# Side-chain substitutions in a minibinder against a cupin protein

The target was a Cupin type-2 domain-containing protein.

Target sequence: MTSLSGNITSPVLRDPDTQEAVRFLGGLVRMRARAADTAGAYALLEHTGERGYMSPLHLHESDEETFLILDGTLRVEVGNEVRSVGAGGLALLPRGLAHGFVVTSPTARFLTLHTPGGGFDAFVADVGVPFDGTVPPEAGPGPDPEELTRLAAAHGIQIVGPPLLP

Starting binder sequence: PPKGEVTEERLNRYRKTIQEIYDVVKKAQGEVNESWFYSMMPFFPYGNMSIKSSVKSVKGITPEDAKELAKKLKKLADIVNE

Predicted starting complex, target first:
Amino acid sequence: MTSLSGNITSPVLRDPDTQEAVRFLGGLVRMRARAADTAGAYALLEHTGERGYMSPLHLHESDEETFLILDGTLRVEVGNEVRSVGAGGLALLPRGLAHGFVVTSPTARFLTLHTPGGGFDAFVADVGVPFDGTVPPEAGPGPDPEELTRLAAAHGIQIVGPPLLP
Amino acid sequence: PPKGEVTEERLNRYRKTIQEIYDVVKKAQGEVNESWFYSMMPFFPYGNMSIKSSVKSVKGITPEDAKELAKKLKKLADIVNE
Repeated sequence: MTSLSGNITSPVLRDPDTQEAVRFLGGLVRMRARAADTAGAYALLEHTGERGYMSPLHLHESDEETFLILDGTLRVEVGNEVRSVGAGGLALLPRGLAHGFVVTSPTARFLTLHTPGGGFDAFVADVGVPFDGTVPPEAGPGPDPEELTRLAAAHGIQIVGPPLLP
Repeated sequence: PPKGEVTEERLNRYRKTIQEIYDVVKKAQGEVNESWFYSMMPFFPYGNMSIKSSVKSVKGITPEDAKELAKKLKKLADIVNE
């Protein structure tokens, strides 16, 4: 192993339409910065979803997750609190604390910042289906529940409850 | 109430139905991994499974309990779509 730690050594300039994108959990996720771009310091993902785009209740063992809403409204549950978060709103979701979201507006666009990177962005890449904008992903289920459990655990994610009701 | 709000009554039915599903699965399998359990349901974001596929994923389930499980999964889906 010879990887350099802690230093970002190359600039990254990306247009939205040339970025790695996946369909993930019924939404679209664009990889604005992967852990490899940031020497593991963070990952930055852009989500676009329609009403009902959601996660189950889950926790991250090793990274913090920060939401910044660009457009639309999400309902966010963290710990015992549930709040609607609109455009310009921010939600910091500490590691170890169960949380989930659901899009409650007709559509939403939001960023998630993952500190450090390498956990959630890798999980999204493993679970998601590449999106090329010309052919819809093949219809069918995602990974079977046993595989999904293994993939989540491999990336430090524990699913601990059902999704929020839309 | 505003559109998109979750009533206490709907949330209680949701939680109760999930517990009923858990009980059927635990009866069949004995041990239930929590992450797997929430992933096997048909409308969960990580595994978009049909009700038939969800039932099939439960090890050791009897035909009678499989019918009960399918009914409860449908009830859950109906609550989600309200």

All structures and binding outcomes described here were computed, and none was measured.

## Variant 1

Binder Tyr14 was changed to Phe and Trp36 to Ser. In helix 1, Tyr14 had touched target Pro162 and Leu165 and hydrogen-bonded to the Pro163 backbone. In helix 2, Trp36 had contacted target Pro145, Glu146 and Thr149.

The result was a large predicted loss against the starting design, which remained the current lead. The variant could not be placed reliably on the target. Phe lacks the hydrogen-bonding hydroxyl and Ser offers little packing surface, so either substitution may have contributed.

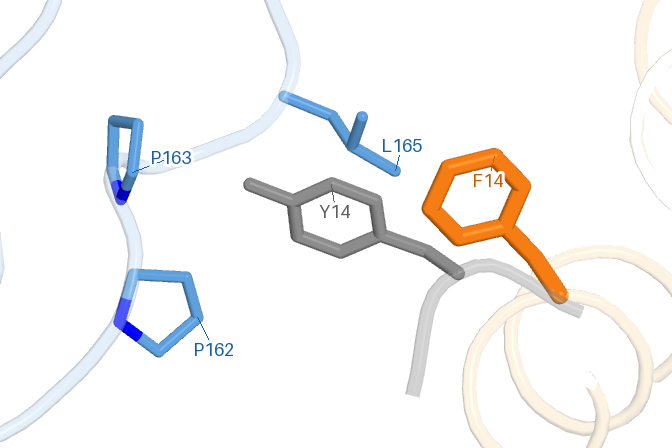
Tyr14 to Phe, overlaid on the earlier pose near target Pro162, Pro163 and Leu165, with the old side chain gray, the new orange and target residues blue. Throughout, dashed lines are the polar contacts of just the one model drawn; the text follows the consensus of the predictions, so the two can differ.

## Variant 2

Two helix 2 substitutions were combined, Tyr38 to Met and Tyr46 to Val. Tyr38 had lain across target Val160, Gly161 and Pro162, while Tyr46 had met target Leu25.

This variant was predicted to bind much more weakly, with no dependable binding geometry. A flat ring may suit the glycine and proline surface better than flexible Met, although the two effects were not separated.

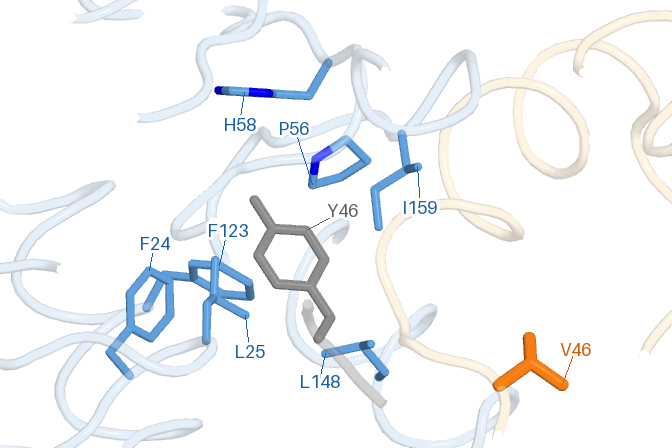
Tyr46 to Val, overlaid on the earlier pose near target Phe24, Leu25 and Pro56.

## Variant 3

Binder Pro45, a helix 2 residue without persistent target contact, was changed to Ile.

A predicted loss followed. In a shifted pose, Ile45 reached target Met54 and Pro163 and other contacts formed, while binder Tyr14 left target Pro162. These mostly added contacts did not explain the loss.

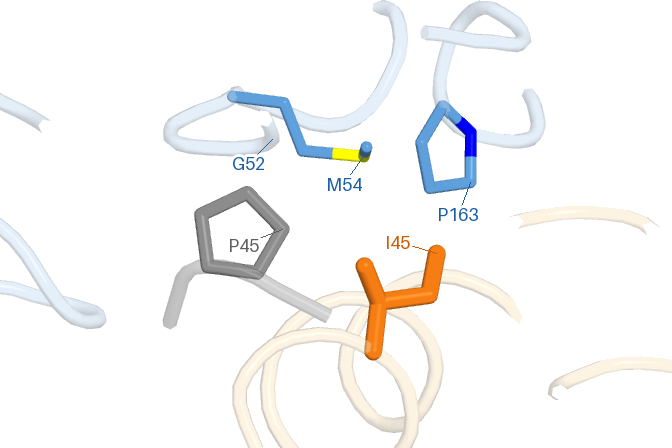
Pro45 to Ile near target Met54 and Pro163, with the old binder overlaid on the new pose.

## Variant 4

Binder Tyr46 was changed to Met, and Met49, in the following loop, to Val. They had touched target Leu25 and Pro145, respectively.

The predicted loss was large, and the bound arrangement was uncertain. Both replacements were hydrophobic, suggesting that shape or reach also mattered at one or both positions.

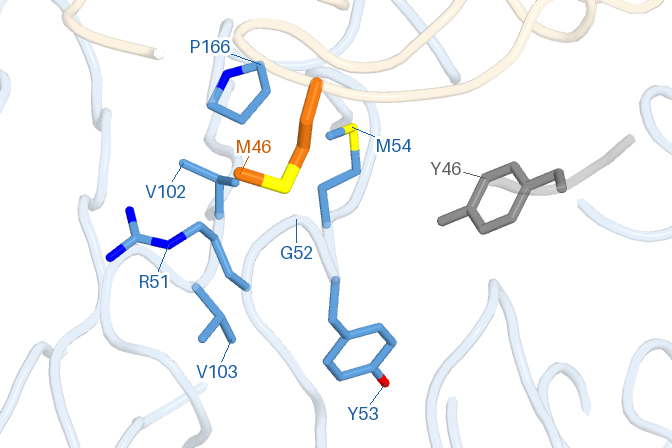
Tyr46 to Met, overlaid on the earlier pose near target Tyr53, Met54 and Pro166.

## Variant 5

Lys59, in a binder loop, was changed to Arg. It had formed a salt bridge with target Glu146.

The variant was predicted to bind far more weakly and yielded no trustworthy pose. Since the positive charge was preserved, the bulkier guanidinium group may have fitted poorly.

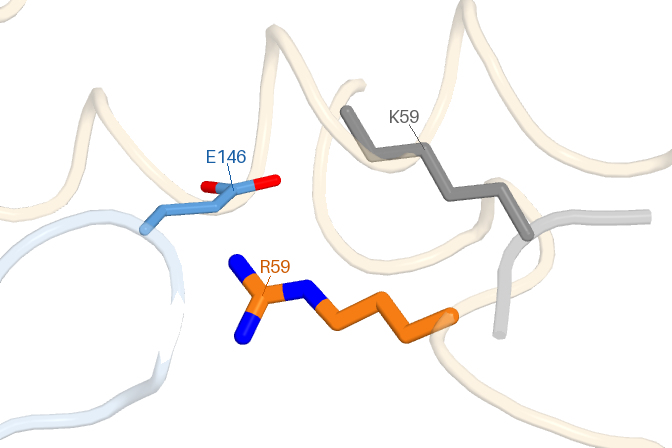
Lys59 to Arg, overlaid on the earlier pose beside target Glu146.

## Variant 6

Binder Pro42, a helix 2 residue with no lasting target contact, was changed to Phe.

A large predicted gain made this the current lead. The pose shifted, and Phe42 nestled against target Leu25, Met54, Ser55, Pro56 and Pro163. Binder Ser35 and Ser39 gained hydrogen bonds to target Thr149, although binder Arg10 lost its bond to target Pro166. The ring probably filled a largely nonpolar patch, and removing proline may also have steadied the helix.

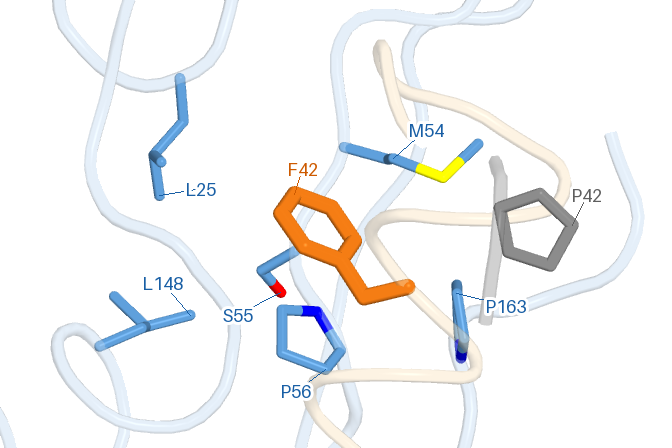
Pro42 to Phe near target Leu25, Met54 and Pro56, with the old binder overlaid on the new pose.

## Variant 7

Binder Phe43 was changed to Tyr and Asn48 to Ser. From helix 2, Phe43 had contacted target Leu25, Pro143, Asp144, Pro145 and Leu148, while loop residue Asn48 had grazed target Gly140.

The pair gave a large predicted loss. The binder adopted a different pose, with Tyr43 against target Pro162 and Leu165. The original site may have had no room for a hydroxyl, but that substitution was not tested alone.

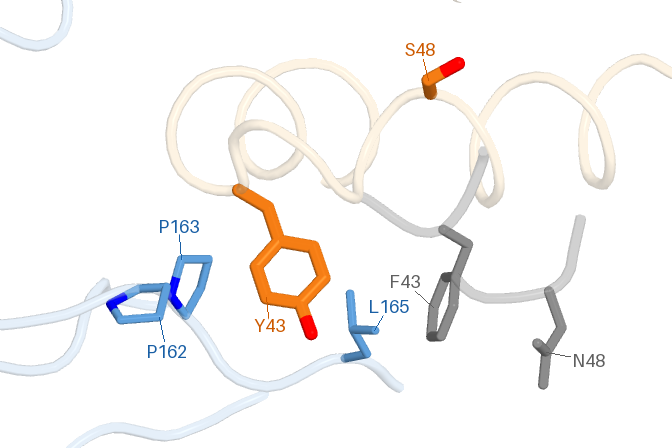
Phe43 to Tyr and Asn48 to Ser, with target Pro162, Pro163 and Leu165 and the old binder overlaid on the new pose.

## Variant 8

In helix 2, Trp36 was changed to Glu and Tyr46 to Ser. In the current lead, Trp36 contacted target Pro145, Glu146 and Thr149, and Tyr46 touched target Met54, Pro163 and Pro166.

The variant was predicted to bind more weakly. Glu36 sat near the like charge of target Glu146, and Ser46 made a backbone hydrogen bond with target Gly26. Binder Phe42 and Phe43 both lost some packing, which may have contributed to the decline.

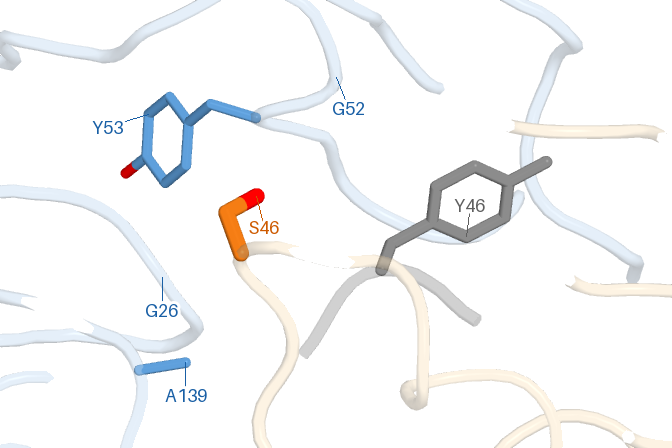
Tyr46 to Ser near target Gly26, Gly52 and Tyr53, with the old binder overlaid on the new pose.

## Variant 9

Binder Met41 in helix 2, which only brushed target Pro162 and Pro163, was changed to Ile.

A large predicted loss resulted, without a reliable pose. Such light contacts did not account for it, though β-branched Ile might have disturbed the binder's own packing.

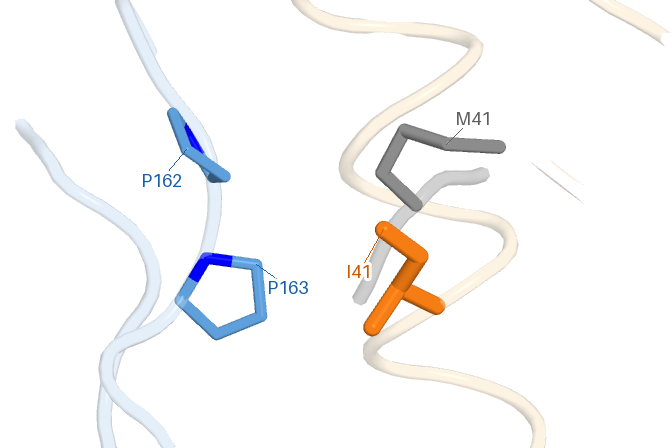
Met41 to Ile beside target Pro162 and Pro163.

## Variant 10

Binder Phe42 was changed to Val and Met49 to Leu. Phe42 had covered the target patch around Leu25, Met54 and Pro56, and Met49 had touched target Pro145.

This combination was predicted to bind much more weakly. Val42 only skimmed target Met54 and Pro163, Leu49 made no lasting contact, and binder Phe43 left target Asp144 and Pro145. Val was probably too short for the patch, although Leu49 may have shared responsibility.

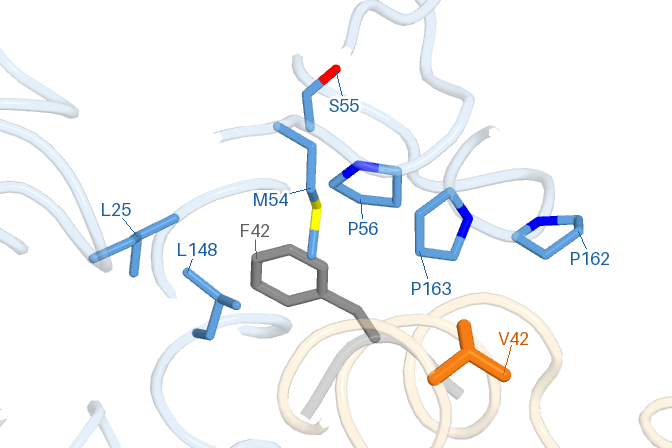
Phe42 to Val near target Leu25, Met54, Pro56 and Pro163.

## Variant 11

Binder Trp36 was changed to Tyr and Ser39 to Ile. Both helix 2 residues had touched target Pro145 and hydrogen-bonded with target Thr149, Trp36 through the backbone.

The outcome was a large predicted loss with an unresolved binding mode. Ile cannot reproduce serine's side-chain hydrogen bond and may have crowded the interface, but an effect of Tyr36 could not be excluded.

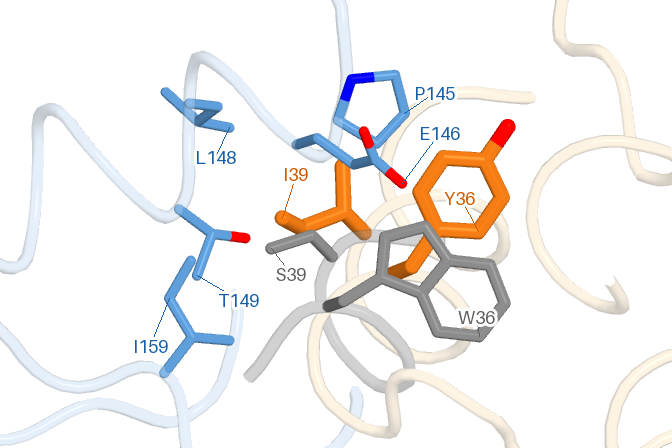
Ser39 to Ile and Trp36 to Tyr near target Pro145, Glu146 and Thr149.

## Variant 12

Binder Gly4 was changed to Lys and Ile18 to Val. Loop residue Gly4 had no stable target contact in the current lead, whereas Ile18 in helix 1 rested against target Pro162.

There was a predicted loss. Lys4 found no partner, and Val18 scarcely reached Pro162. The shorter side chain plausibly loosened the packing, though losing glycine's flexibility might also have mattered.

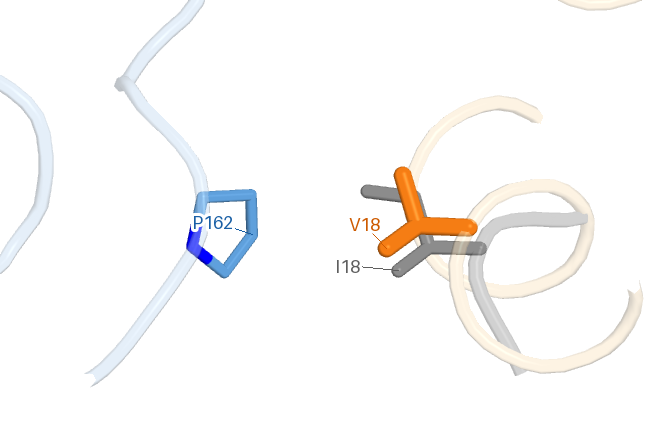
Ile18 to Val beside target Pro162.

## Variant 13

In helix 2, Phe43 was changed to Leu and Pro45 to Thr. Phe43 had touched target Leu25, Pro143 through Pro145 and Leu148, while Pro45 had lacked a steady partner.

The variant was predicted to bind more tightly and became the current lead. Leu43 retained target Asp144, Pro145 and Leu148, and Thr45 reached target Met54 and Pro163. Binder Arg15 gained a salt bridge to target Glu77, while binder Tyr14 and Trp36 lost hydrogen bonds. Ile45 had reached the same residues without benefit, so the gain may have reflected threonine's smaller, polar side chain, Leu43, or both.

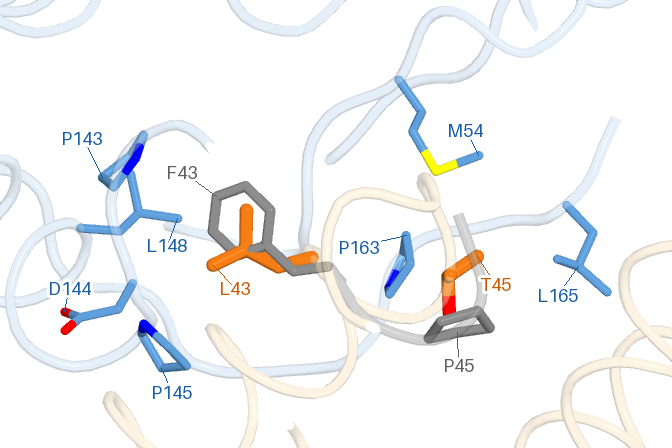
Phe43 to Leu and Pro45 to Thr near target Met54, Pro145, Leu148 and Pro163.

## Variant 14

The binder substitutions Trp36 to Glu and Tyr46 to Ser were repeated on the current lead. Here Trp36 had touched target Pro145 and Glu146, and Tyr46 had contacted target Leu25, Gly26 and Met54, hydrogen-bonding to the Leu25 backbone.

This time the pair gave a predicted gain and was carried forward. Ser46 touched target Met54, binder Asn48 took over the bond to target Leu25, and binder Tyr14 regained its bond to target Pro163, although the Arg15 salt bridge was lost. Glu36 met target Thr149 and again lay near target Glu146. The contrast with variant 8 suggested that Leu43 and Thr45 had altered how these substitutions fitted, perhaps letting Asn48 use space freed by Ser46.

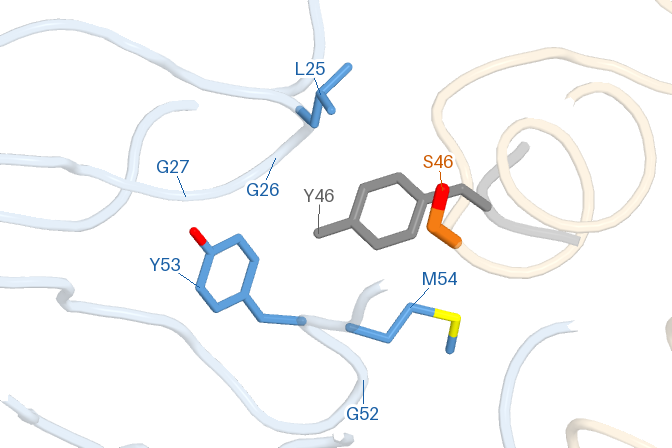
Tyr46 to Ser near target Leu25, Gly26 and Met54.

## Variant 15

Binder Glu36 was changed to His and Ser39 to Gln. Glu36 had lain against target Glu146 and Thr149, and Ser39 had touched target Pro145 and hydrogen-bonded to Thr149.

Together they produced a predicted loss. His36 removed the like-charge pairing, and Gln39 kept the hydrogen bond while reaching target Leu148 and Ile159. However, binder Ser35 lost its bond to target Thr149, and binder Phe42 left target Leu148. The bulkier residues may have displaced their neighbors.

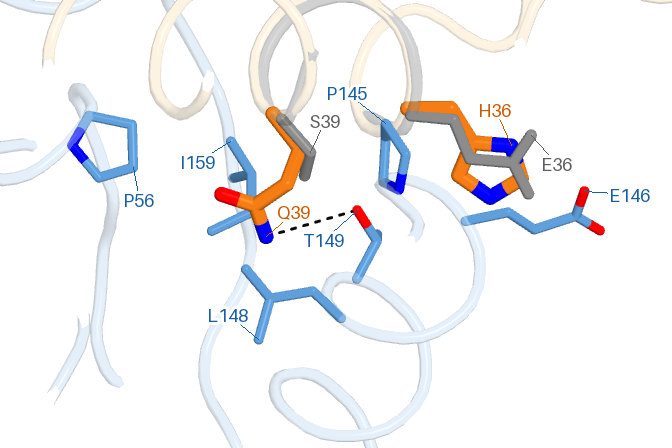
Ser39 to Gln and Glu36 to His near target Glu146, Leu148, Thr149 and Ile159.

## Variant 16

Binder Arg10 was changed to Trp and Ser57 to Leu. In helix 1, Arg10 had touched target Leu165 and hydrogen-bonded to the Pro166 backbone. In helix 3, Ser57 had met target Pro145.

The variant was predicted to bind far more weakly. Both replacements kept their packing partners, but the Pro166 bond disappeared, as did binder Asn48's bond to target Leu25. Binder Thr45 also left target Met54 and Pro163, suggesting that added bulk had unsettled the wider interface.

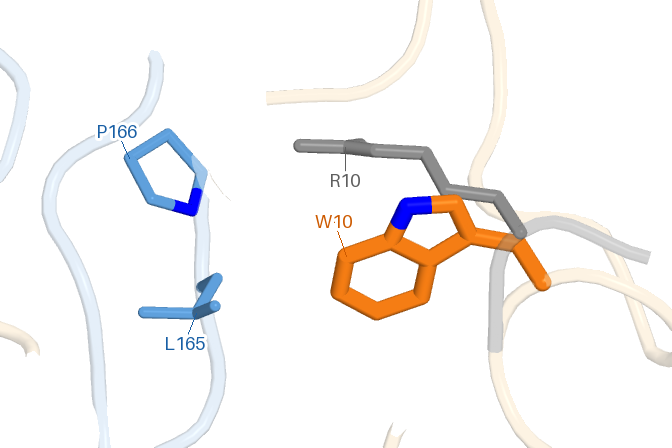
Arg10 to Trp beside target Leu165 and Pro166.

## Variant 17

Binder Phe42, which lay against target Leu25, Met54, Ser55, Pro56 and Leu148, was changed to Arg.

The substitution brought a predicted loss. Arg42 kept most of those contacts and hydrogen-bonded to the Leu25 and Met54 backbones, but binder Thr45 and Ser46 left target Met54, and binder Asn48 lost its hydrogen bond. The new bonds probably did not repay the cost of placing a charge on a nonpolar patch.

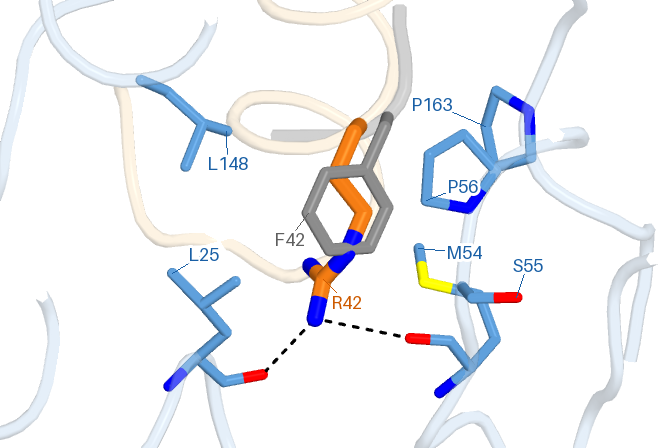
Phe42 to Arg near target Leu25, Met54, Ser55 and Pro56.

## The final design and the target's preferences

Variant 14 was the best overall, with a confidently modelled interface and a large predicted gain over the start. It carried Trp36 to Glu, Pro42 to Phe, Phe43 to Leu, Pro45 to Thr and Tyr46 to Ser.

Final binder sequence: PPKGEVTEERLNRYRKTIQEIYDVVKKAQGEVNESEFYSMMFLFTSGNMSIKSSVKSVKGITPEDAKELAKKLKKLADIVNE

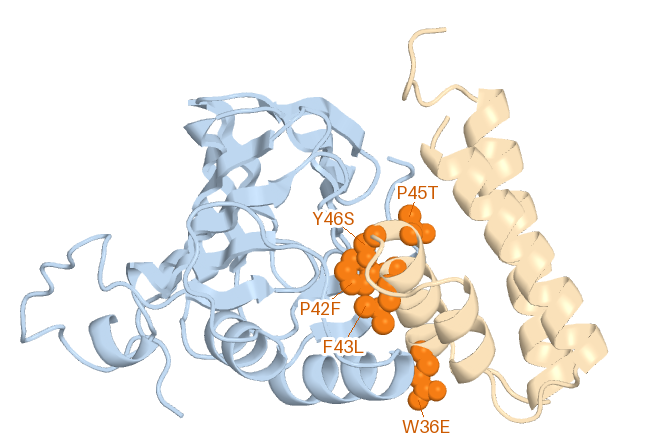
The final complex, with the target pale blue, the binder pale orange and side chains that differ from the start as orange spheres.

The predictions most clearly favored an aromatic ring at binder position 42, covering target Leu25, Met54 and Pro56. Elsewhere in helix 2, they favored Tyr38 across target Val160 through Pro162, small hydrogen-bonding serines at 35 and 39, and nonpolar Leu43 together with Thr45. Glu36 and Ser46 were favored as a pair, and only once Leu43 and Thr45 were present.

Around this core, the preferred binder kept Arg10 and Tyr14 as hydrogen-bond donors to the target's C-terminal backbone, Ile18 and Met49 as hydrophobic partners for target Pro162 and Pro145, and Lys59 opposite target Glu146. Much of this evidence came from paired substitutions.

The predictions disfavored Arg at binder positions 42 and 59, Ile at 41 and 45, and combinations that shrank position 42, enlarged position 39 or added a hydroxyl at 43. Overall, they favored covering the nonpolar patch while preserving the fit of neighboring residues.